# Mutating a minibinder against prefoldin subunit alpha

The target was prefoldin subunit alpha from Desulfurococcus.

Target sequence: MSTGGPQQSGRSVSLEELVARINELREYANILASTINNYLTQQRELQLALETLKSLPENGGEGFIVVDRLSTAMIPATVDKEWSKRVLVHLGLGYYLKTDRDRAVDIVSRRSASLERLINELEKKYSAVVGEMNRLRNILETTYSRVQEASGG

Starting binder: DDDEDDIDVDDFFDDDDDDDLDKITLVKISGAPSGGNDSEDALSLLDALEAFSEEEQIRILEKILADMESTGSEDDFFKNLVRALLKALRRAAQ

The two are predicted to dock like this:
């Protein structure tokens, strides 16, 4: 309640205009949050891929694969002895880059770093939108309190 | 078309057409996104390419376009998009 409320001076902002602007910022903030969450999910998947590529024995071996993210079921599997020379890295549209493990790790690491930078930029924008929304809310609350006290309503 | 959900590696273009480890080798796995979402798939390609150097981006797109032209793909929208991306990247590199 530190913000002074608008007065009946020339360029005053109505309560209706403040509410509309706050709602616009809220919608924009929701879009940013949803986008950030999508990218965070993608980043977790890239990190999981990196951990697998780095930790899987270079000469393959026997193990189990999970069939879903909740590990509902596991199937016994054997990783090819030469897998580390025949990694496929997805580029999109059904196209994959055929490369070795070290190159694949480099490529996926670069994707993760690029995505991290994008997430950071979106988080800064999200924080700015929330900050502006909070500022407008404080103005609205101060204005509403003054109307209530005046009993002019 | 839709029978390639868990993609079999039998759909490789060329298993070892390039013996040079420094060459860019691409594999097409059928089960690519079906028709109605072509523009979303193109945007995903742009996102994936951001992890590569400008030279690599150009080379990858060149190989994708050559494959599309050699297989007789009827997806003119996507071919034109790849051509536009190549033109933009080449202009920026010069």
């Amino acid at each position: 309640m530190s913000t002074g409320g608008p007065q009946q001076s020339g360029r005053s902002v109505s309560l209706e205009e403040l509410v509309a602007r706050i709602n616009e910022l809220r919608e924009y903030a929701n879009i940013l949050a949803s986008t950030i969450n999508n990218y965070l999910t993608q980043q977790r998947e890239l990190q999981l891929a990196l951990e697998t590529l780095k930790s899987l024995p270079e000469n393959g071996g026997e193990g189990f694969i999970v069939v879903d993210r909740l590990s509902t079921a596991m199937i016994p599997a054997t990783v090819d002895k030469e897998w580390s020379k025949r990694v496929l890295v997805h580029l999109g549209l059904g196209y994959y880059l055929k490369t070795d493990r070290d190159r694949a790790v480099d490529i996926v690491s670069r994707r993760s770093a690029s995505l991290e930078r994008l997430i950071n930029e979106l988080e800064k924008k999200y924080s700015a939108v929330v900050g502006e929304m909070n500022r407008l809310r404080n103005i609205l609350e101060t204005t509403y309190s003054r109307v209530q006290e005046a009993s002019g309503g | 078309d839709d029978d390639e959900d868990d993609i079999d590696v039998d759909d490789f273009f060329d298993d070892d057409d390039d013996d040079d480890l420094d060459k860019i080798t691409l594999v097409k796995i059928s089960g690519a996104p079906s028709g109605g979402n072509d523009s979303e798939d193109a945007l995903s390609l742009l996102d994936a390419l951001e992890a590569f150097s400008e030279e690599e981006q150009i080379r990858i797109l060149e190989k994708i376009l050559a494959d599309m032209e050699s297989t007789g793909s009827e997806d003119d929208f996507f071919k034109n998009l790849v051509r536009a991306l190549l033109k933009a990247l080449r202009r920026a590199a010069q």

All structures and outcomes here were predicted by computation, and none was measured.

## p.Leu26Tyr, p.Asp41Glu and p.Ile64Met

Binder strand residue Leu26 lay against target Leu97, while helical Asp41 and Ile64 met target Leu93 and Tyr95, respectively. The predicted verdict on these mutations was reduced binding relative to the starting design, which remained the incumbent. No reliable complex emerged. Tyrosine may have been too bulky beside target Leu97, but its effect was not isolated.

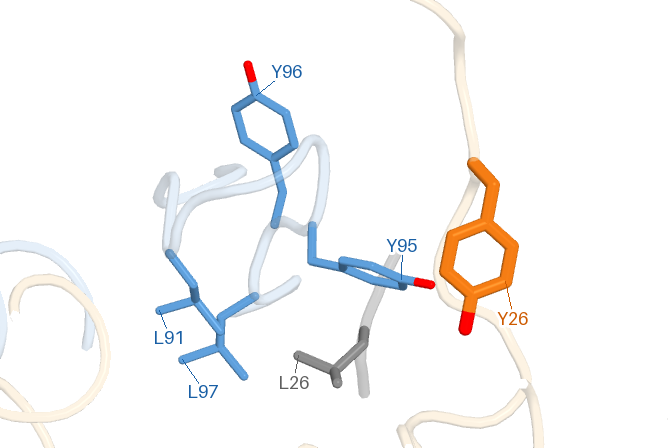
Binder p.Leu26Tyr near target Tyr95 and Leu97, with the old side chain gray, the new orange and the target blue. In every panel, a dashed line is a polar contact in that particular model; the description keeps to bonds found in a majority of the models.

## p.Glu56Asn and p.Ile64Lys

In the binder's third helix, Glu56 formed a salt bridge with target Arg103, and Ile64 rested on target Tyr95. Predicted affinity following these mutations decreased, with the incumbent as reference. The candidate could not be placed with confidence, perhaps because lysine brought charge into a nonpolar contact.

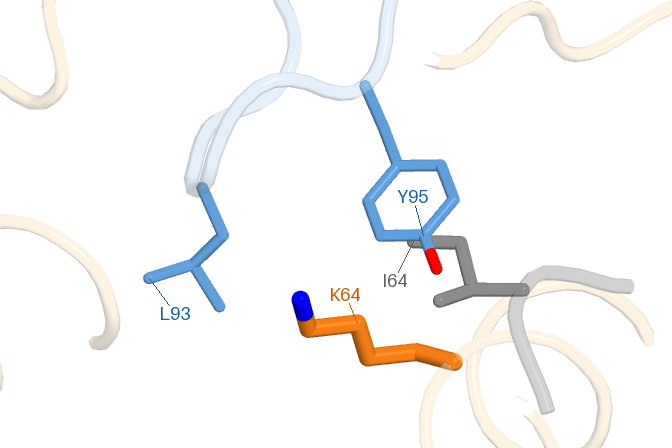
Binder p.Ile64Lys beside target Leu93 and Tyr95.

## p.Ala42Met, p.Ala51Asn and p.Phe52Asn

In the binder's second helix, Ala42 grazed target Leu93, and Ala51 target Ile107 and Arg110. Binder loop residue Phe52 nestled against target Leu91, Leu97 and Ile107. For this candidate, modelled association was disfavored relative to the incumbent. Its position was uncertain; small, polar asparagine probably covered that hydrophobic patch less well than phenylalanine.

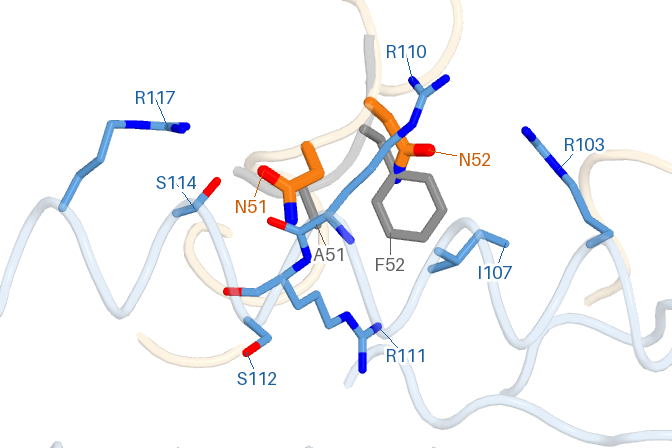
Binder p.Ala51Asn and p.Phe52Asn near target Ile107 and Arg110.

## p.Asp15Trp and p.Lys28Leu

Binder loop residue Asp15 had no lasting partner, whereas strand residue Lys28 lay along target Gly94 and Tyr95. With both mutations present, the binder's hold was expected to loosen. No dependable structure was available to explain why.

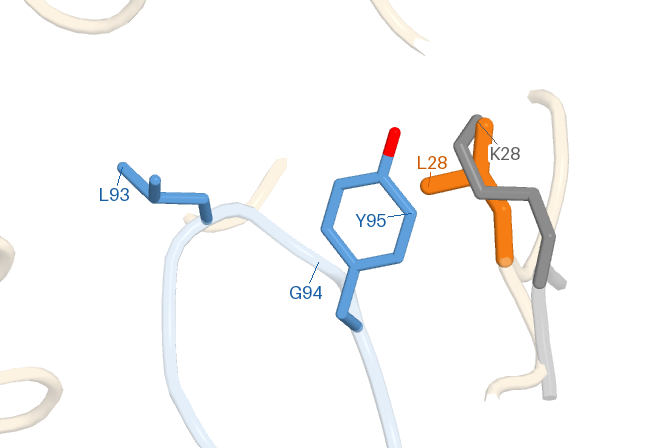
Binder p.Lys28Leu beside target Gly94 and Tyr95.

## p.Glu56Gln and p.Asp67Asn

Binder Glu56 paired with target Arg103, and Asp67, in the same helix, hydrogen-bonded to target Tyr95. This candidate's computed binding was about on par with the incumbent's.

Binder Asn67 kept the hydrogen bond, as an amide can, while Gln56 only brushed the arginine. Neither charge appeared essential, although new contacts, including binder Asp47 with target Arg111 and Ser114, may have compensated. Neither mutation was retained.

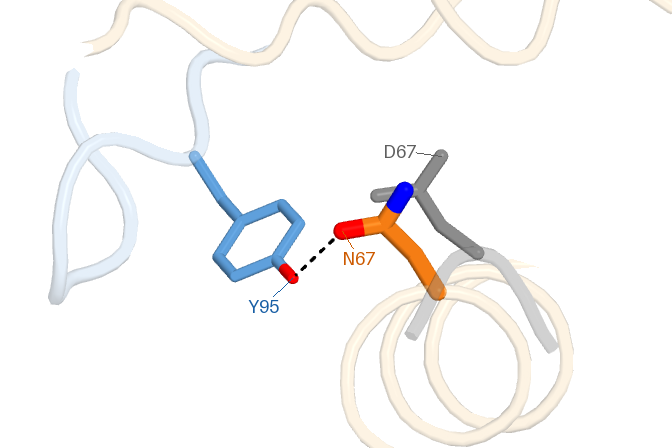
Binder p.Asp67Asn beside target Tyr95.

## p.Ala48Glu and p.Phe52Tyr

Binder Ala48, in the second helix, shared target Leu91 with binder Phe52. The computed verdict on this pair was weaker binding. No convincing arrangement was found. Both mutations put polar groups against hydrocarbon, where shedding water was probably costly.

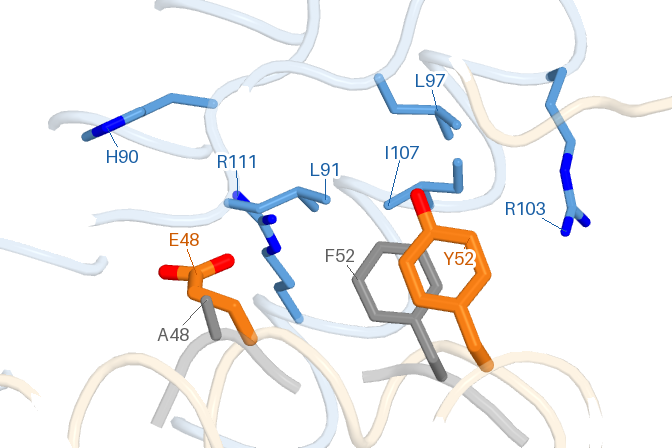
Binder p.Phe52Tyr and p.Ala48Glu near target Leu91, Leu97 and Ile107.

## p.Phe12Lys and p.Phe52Arg

Phe12, in the binder's first helix, covered target Leu88, and binder Phe52 occupied its hydrophobic patch. Following these mutations, modelled affinity fell below the incumbent's. The complex was poorly defined, plausibly because two aromatic rings facing leucines had become cations.

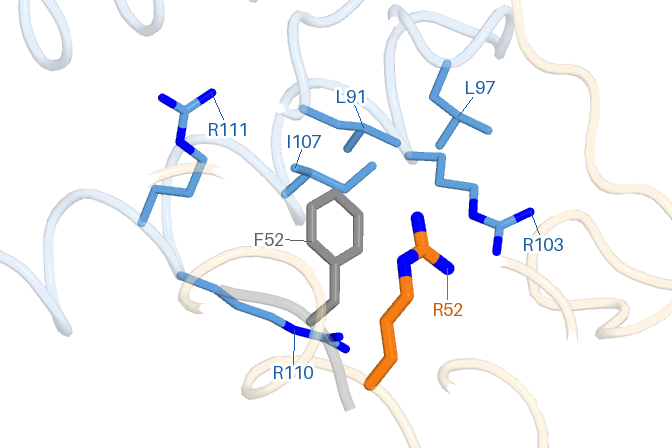
Binder p.Phe52Arg among target Leu91, Leu97, Arg103 and Ile107.

## p.Phe13Trp and p.Ala51Val

Binder Phe13, in the first helix, lacked a stable contact, and Ala51 just reached target Ile107 and Arg110. For the binder carrying both mutations, predicted association was favored, and it became the incumbent.

Binder Val51 pressed against target Arg110 and Arg111, and the latter gained a hydrogen bond to the backbone of binder Ala48. Binder Trp13 remained unengaged. Valine probably filled space beside the arginines' hydrocarbon stems, though it was not tested alone.

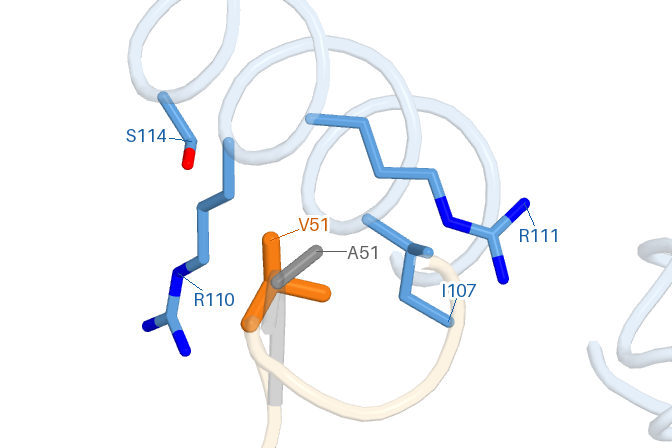
Binder p.Ala51Val near target Ile107, Arg110 and Arg111.

## p.Asp18Gly and p.Asp41Glu

Binder loop residue Asp18 made no persistent contact, and Asp41 now only skimmed target Leu93. With these mutations, the binder's hold was predicted to tighten, and both were carried forward.

Neither new residue gained contacts, but binder Phe12 and Trp13 settled on target Leu88, the tryptophan also reaching target Val87. A more flexible loop may have let the first helix approach.

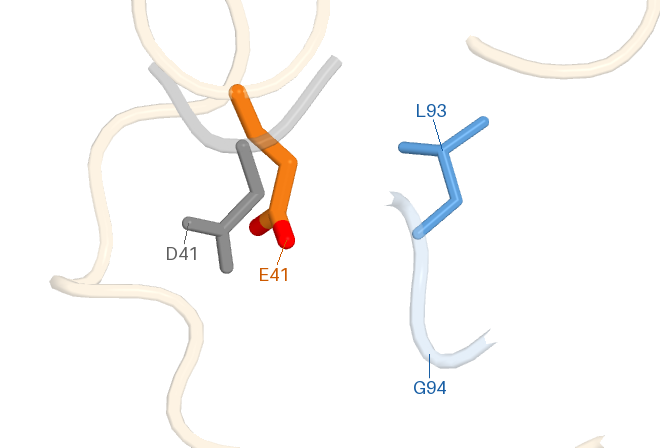
Binder p.Asp41Glu beside target Leu93 and Gly94.

## p.Leu21Pro, p.Thr25Tyr and p.Ile60Thr

Binder loop residue Leu21 had no regular partner, strand residue Thr25 paired backbones with target Lys98, and helical Ile60 grazed target Leu91. This candidate's modelled binding was weaker than the incumbent's.

Binder Tyr25 preserved the pairing, and the other mutated sites kept their contact patterns. Despite gains elsewhere, binder Val27 and Leu45 lost their packing with target Leu88 and Leu93, respectively, which may have explained the decline.

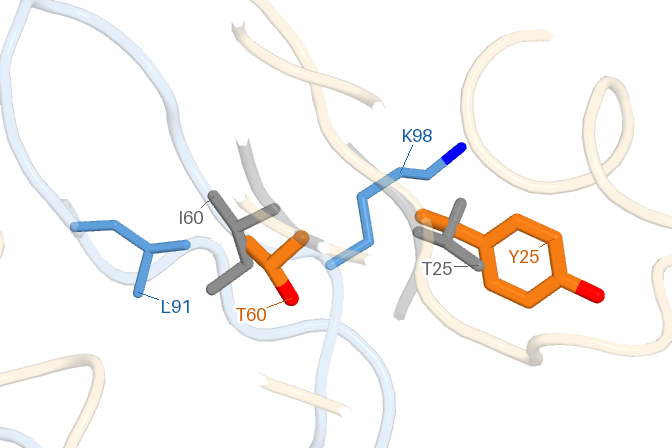
Binder p.Thr25Tyr and p.Ile60Thr with target Lys98 and Leu91.

## p.Ile29Leu and p.Ser34Thr

Of these binder loop residues, Ile29 paired backbones with target Gly94 and leaned on target Tyr96, while Ser34 was unengaged. The predicted verdict was essentially unchanged binding, and the incumbent stayed. Binder Leu29 kept both interactions, suggesting that a similarly sized hydrophobic side chain sufficed.

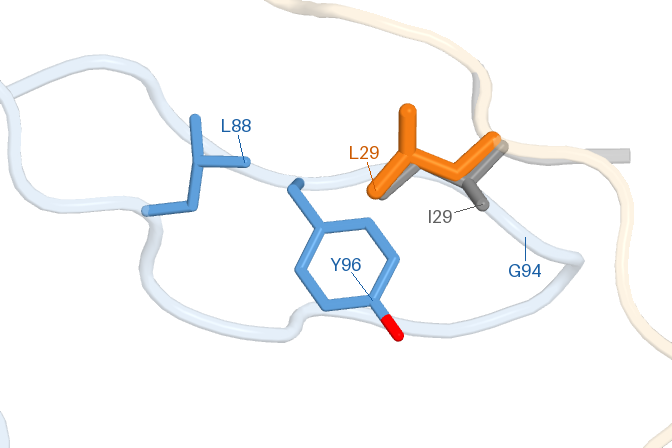
Binder p.Ile29Leu near target Gly94 and Tyr96.

## p.Thr25Tyr, p.Ser34Thr and p.Ser44Ala

Binder Thr25 adjoined target Lys98, Ser34 lacked a partner, and helical Ser44 brushed target Leu91. Computed affinity following these mutations dropped relative to the incumbent.

The backbone pairing survived, and binder Glu40 engaged target Tyr39. However, binder Val27 again left target Leu88, and hydrogen bonds to target Arg103 and Arg111 disappeared. These indirect losses possibly outweighed the gains.

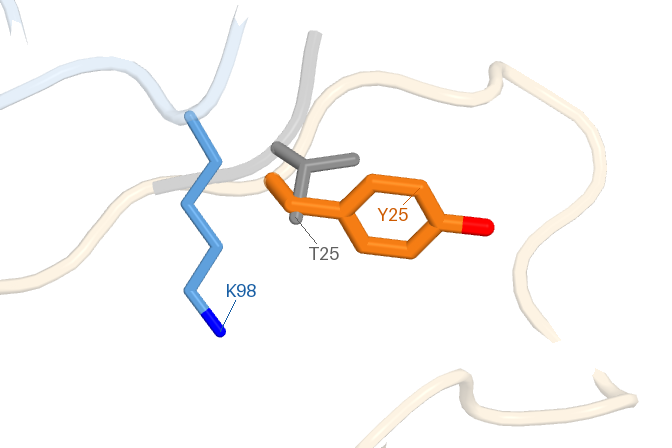
Binder p.Thr25Tyr beside target Lys98.

## p.Asp17Glu, p.Phe52Trp and p.Asp67Ala

Binder loop residue Asp17 skimmed target Lys98, Phe52 filled its patch, and Asp67 bonded to target Tyr95. For this candidate, predicted association was strongly disfavored relative to the incumbent. No trustworthy complex resulted. Tryptophan may have been too large, and alanine could not supply the side-chain hydrogen bond.

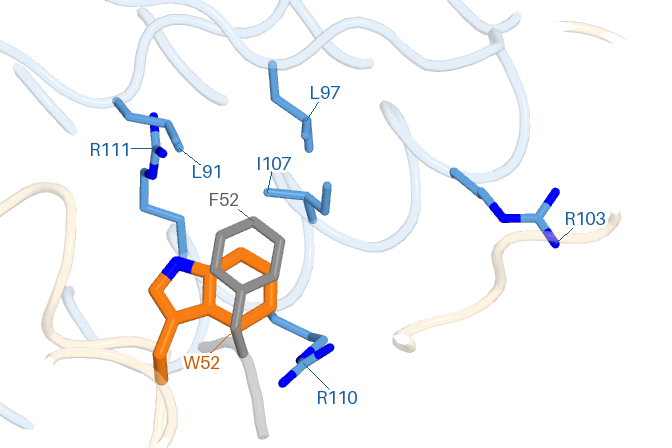
Binder p.Phe52Trp among target Leu91, Leu97 and Ile107.

## p.Phe52Val and p.Ile64Asn

Binder Phe52 spanned target Leu91, Leu97 and Ile107, while binder Ile64 met target Tyr95. With both replaced, the hold was expected to loosen greatly. Placement was unreliable; the smaller valine and polar asparagine presumably offered too little nonpolar surface.

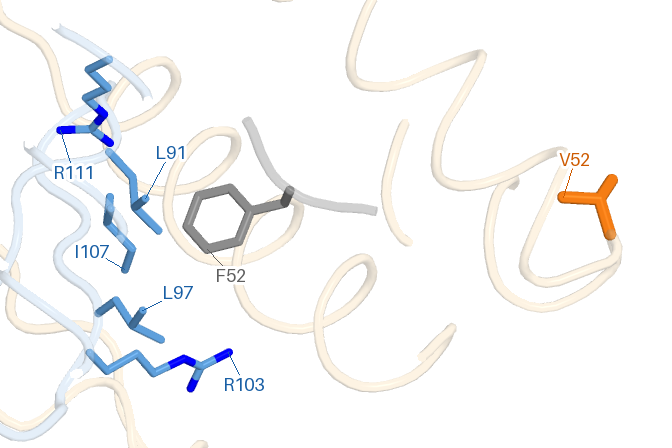
Binder p.Phe52Val facing target Leu91, Leu97 and Ile107.

## p.Phe52Tyr and p.Val82His

Binder Phe52 sat on the same patch, and Val82, in the fourth helix, lightly contacted target Leu93. This candidate's computed binding was far weaker than the incumbent's. The complex was unresolved, as with the earlier tyrosine here, hinting that even an added hydroxyl was unwelcome, though histidine may have contributed.

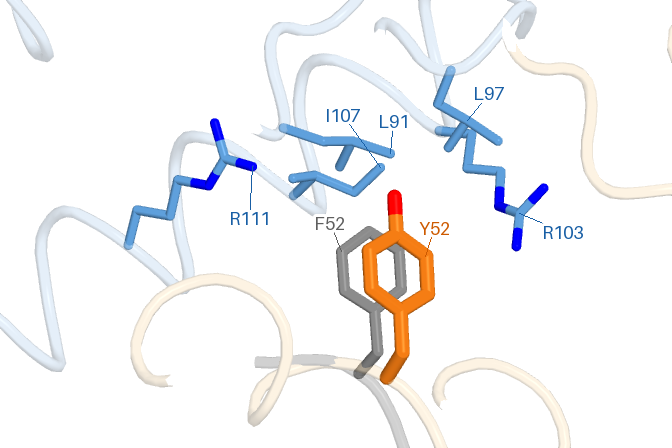
Binder p.Phe52Tyr near target Leu91, Leu97 and Ile107.

## p.Trp13Glu, p.Lys28Tyr and p.Ile64Met

Binder Trp13 covered target Arg86, Val87, Leu88 and Lys98, while binder Lys28 and Ile64 both touched target Tyr95. The modelled verdict was roughly unchanged binding, so the incumbent remained.

Binder Glu13 lost the tryptophan's contacts, Tyr28 kept the lysine's, and Met64 additionally reached target Leu91. Added packing may have offset the loss.

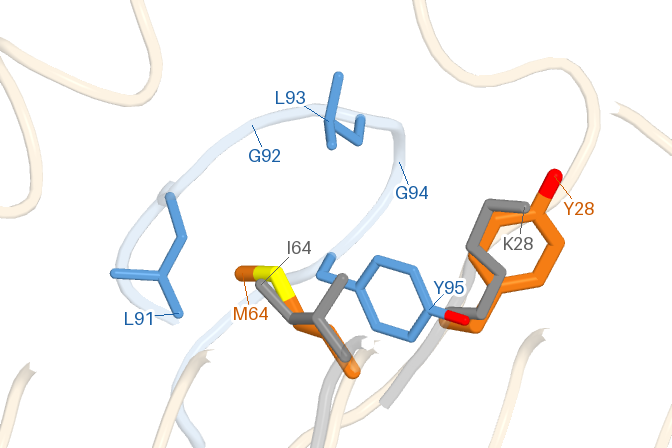
Binder p.Lys28Tyr and p.Ile64Met around target Leu91, Gly94 and Tyr95.

## p.Thr25Tyr, p.Gly36Leu and p.Asp76Lys

Binder Thr25 paired with target Lys98; binder Gly36, in a loop, and Asp76, in the fourth helix, had no consistent partners. Following these mutations, predicted affinity increased over the incumbent's, and all were kept.

Binder Tyr25 maintained the pairing, and Leu36 grazed target Gln42 and His90. Binder Glu40 gained hydrogen bonds to target Asn38 and Gln42 and lay against target Tyr39. This foothold on a target helix may have outweighed contacts lost elsewhere, but no single mutation could be credited.

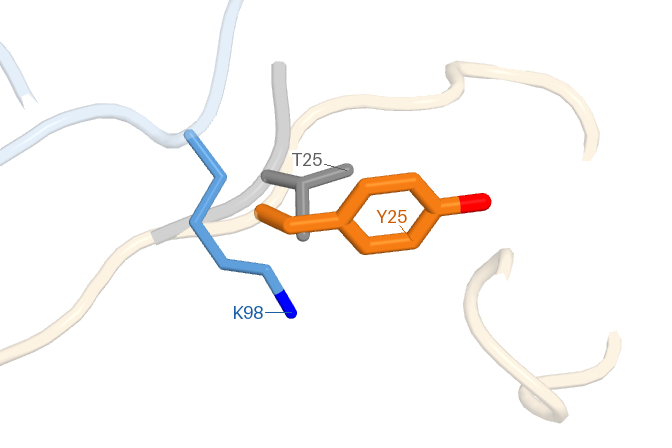
Binder p.Thr25Tyr next to target Lys98.

## What the predictions favored

The best design carried p.Phe13Trp, p.Asp18Gly, p.Thr25Tyr, p.Gly36Leu, p.Asp41Glu, p.Ala51Val and p.Asp76Lys, and its predicted binding was far better than the starting design's.

Final sequence: DDDEDDIDVDDFWDDDDGDDLDKIYLVKISGAPSGLNDSEEALSLLDALEVFSEEEQIRILEKILADMESTGSEDKFFKNLVRALLKALRRAAQ

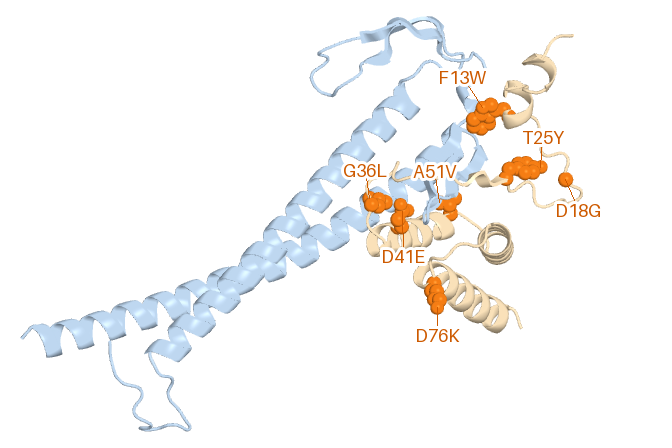
The final complex, with the target pale blue, the binder pale orange and mutated side chains as orange spheres.

The predictions favored a binder whose residues 25, 27 and 29 paired backbones with target Lys98, Tyr96 and Gly94. Nonpolar binder residues Leu26, Leu45, Ala48, Ile64, Met68 and Phe78 covered target Leu91, Leu93, Tyr95 and Leu97. Around this core, the favored binder placed aromatic Trp13 against target Leu88, compact Val51 against target Ile107 and Arg110, and hydrogen-bonding side chains at positions 40, 41 and 67.

Above all, the predictions favored keeping binder Phe52: every candidate with a smaller, larger, more polar or charged replacement fared worse, although each carried other mutations. With the same caveat, they favored avoiding polar or charged side chains at binder positions 48 and 64.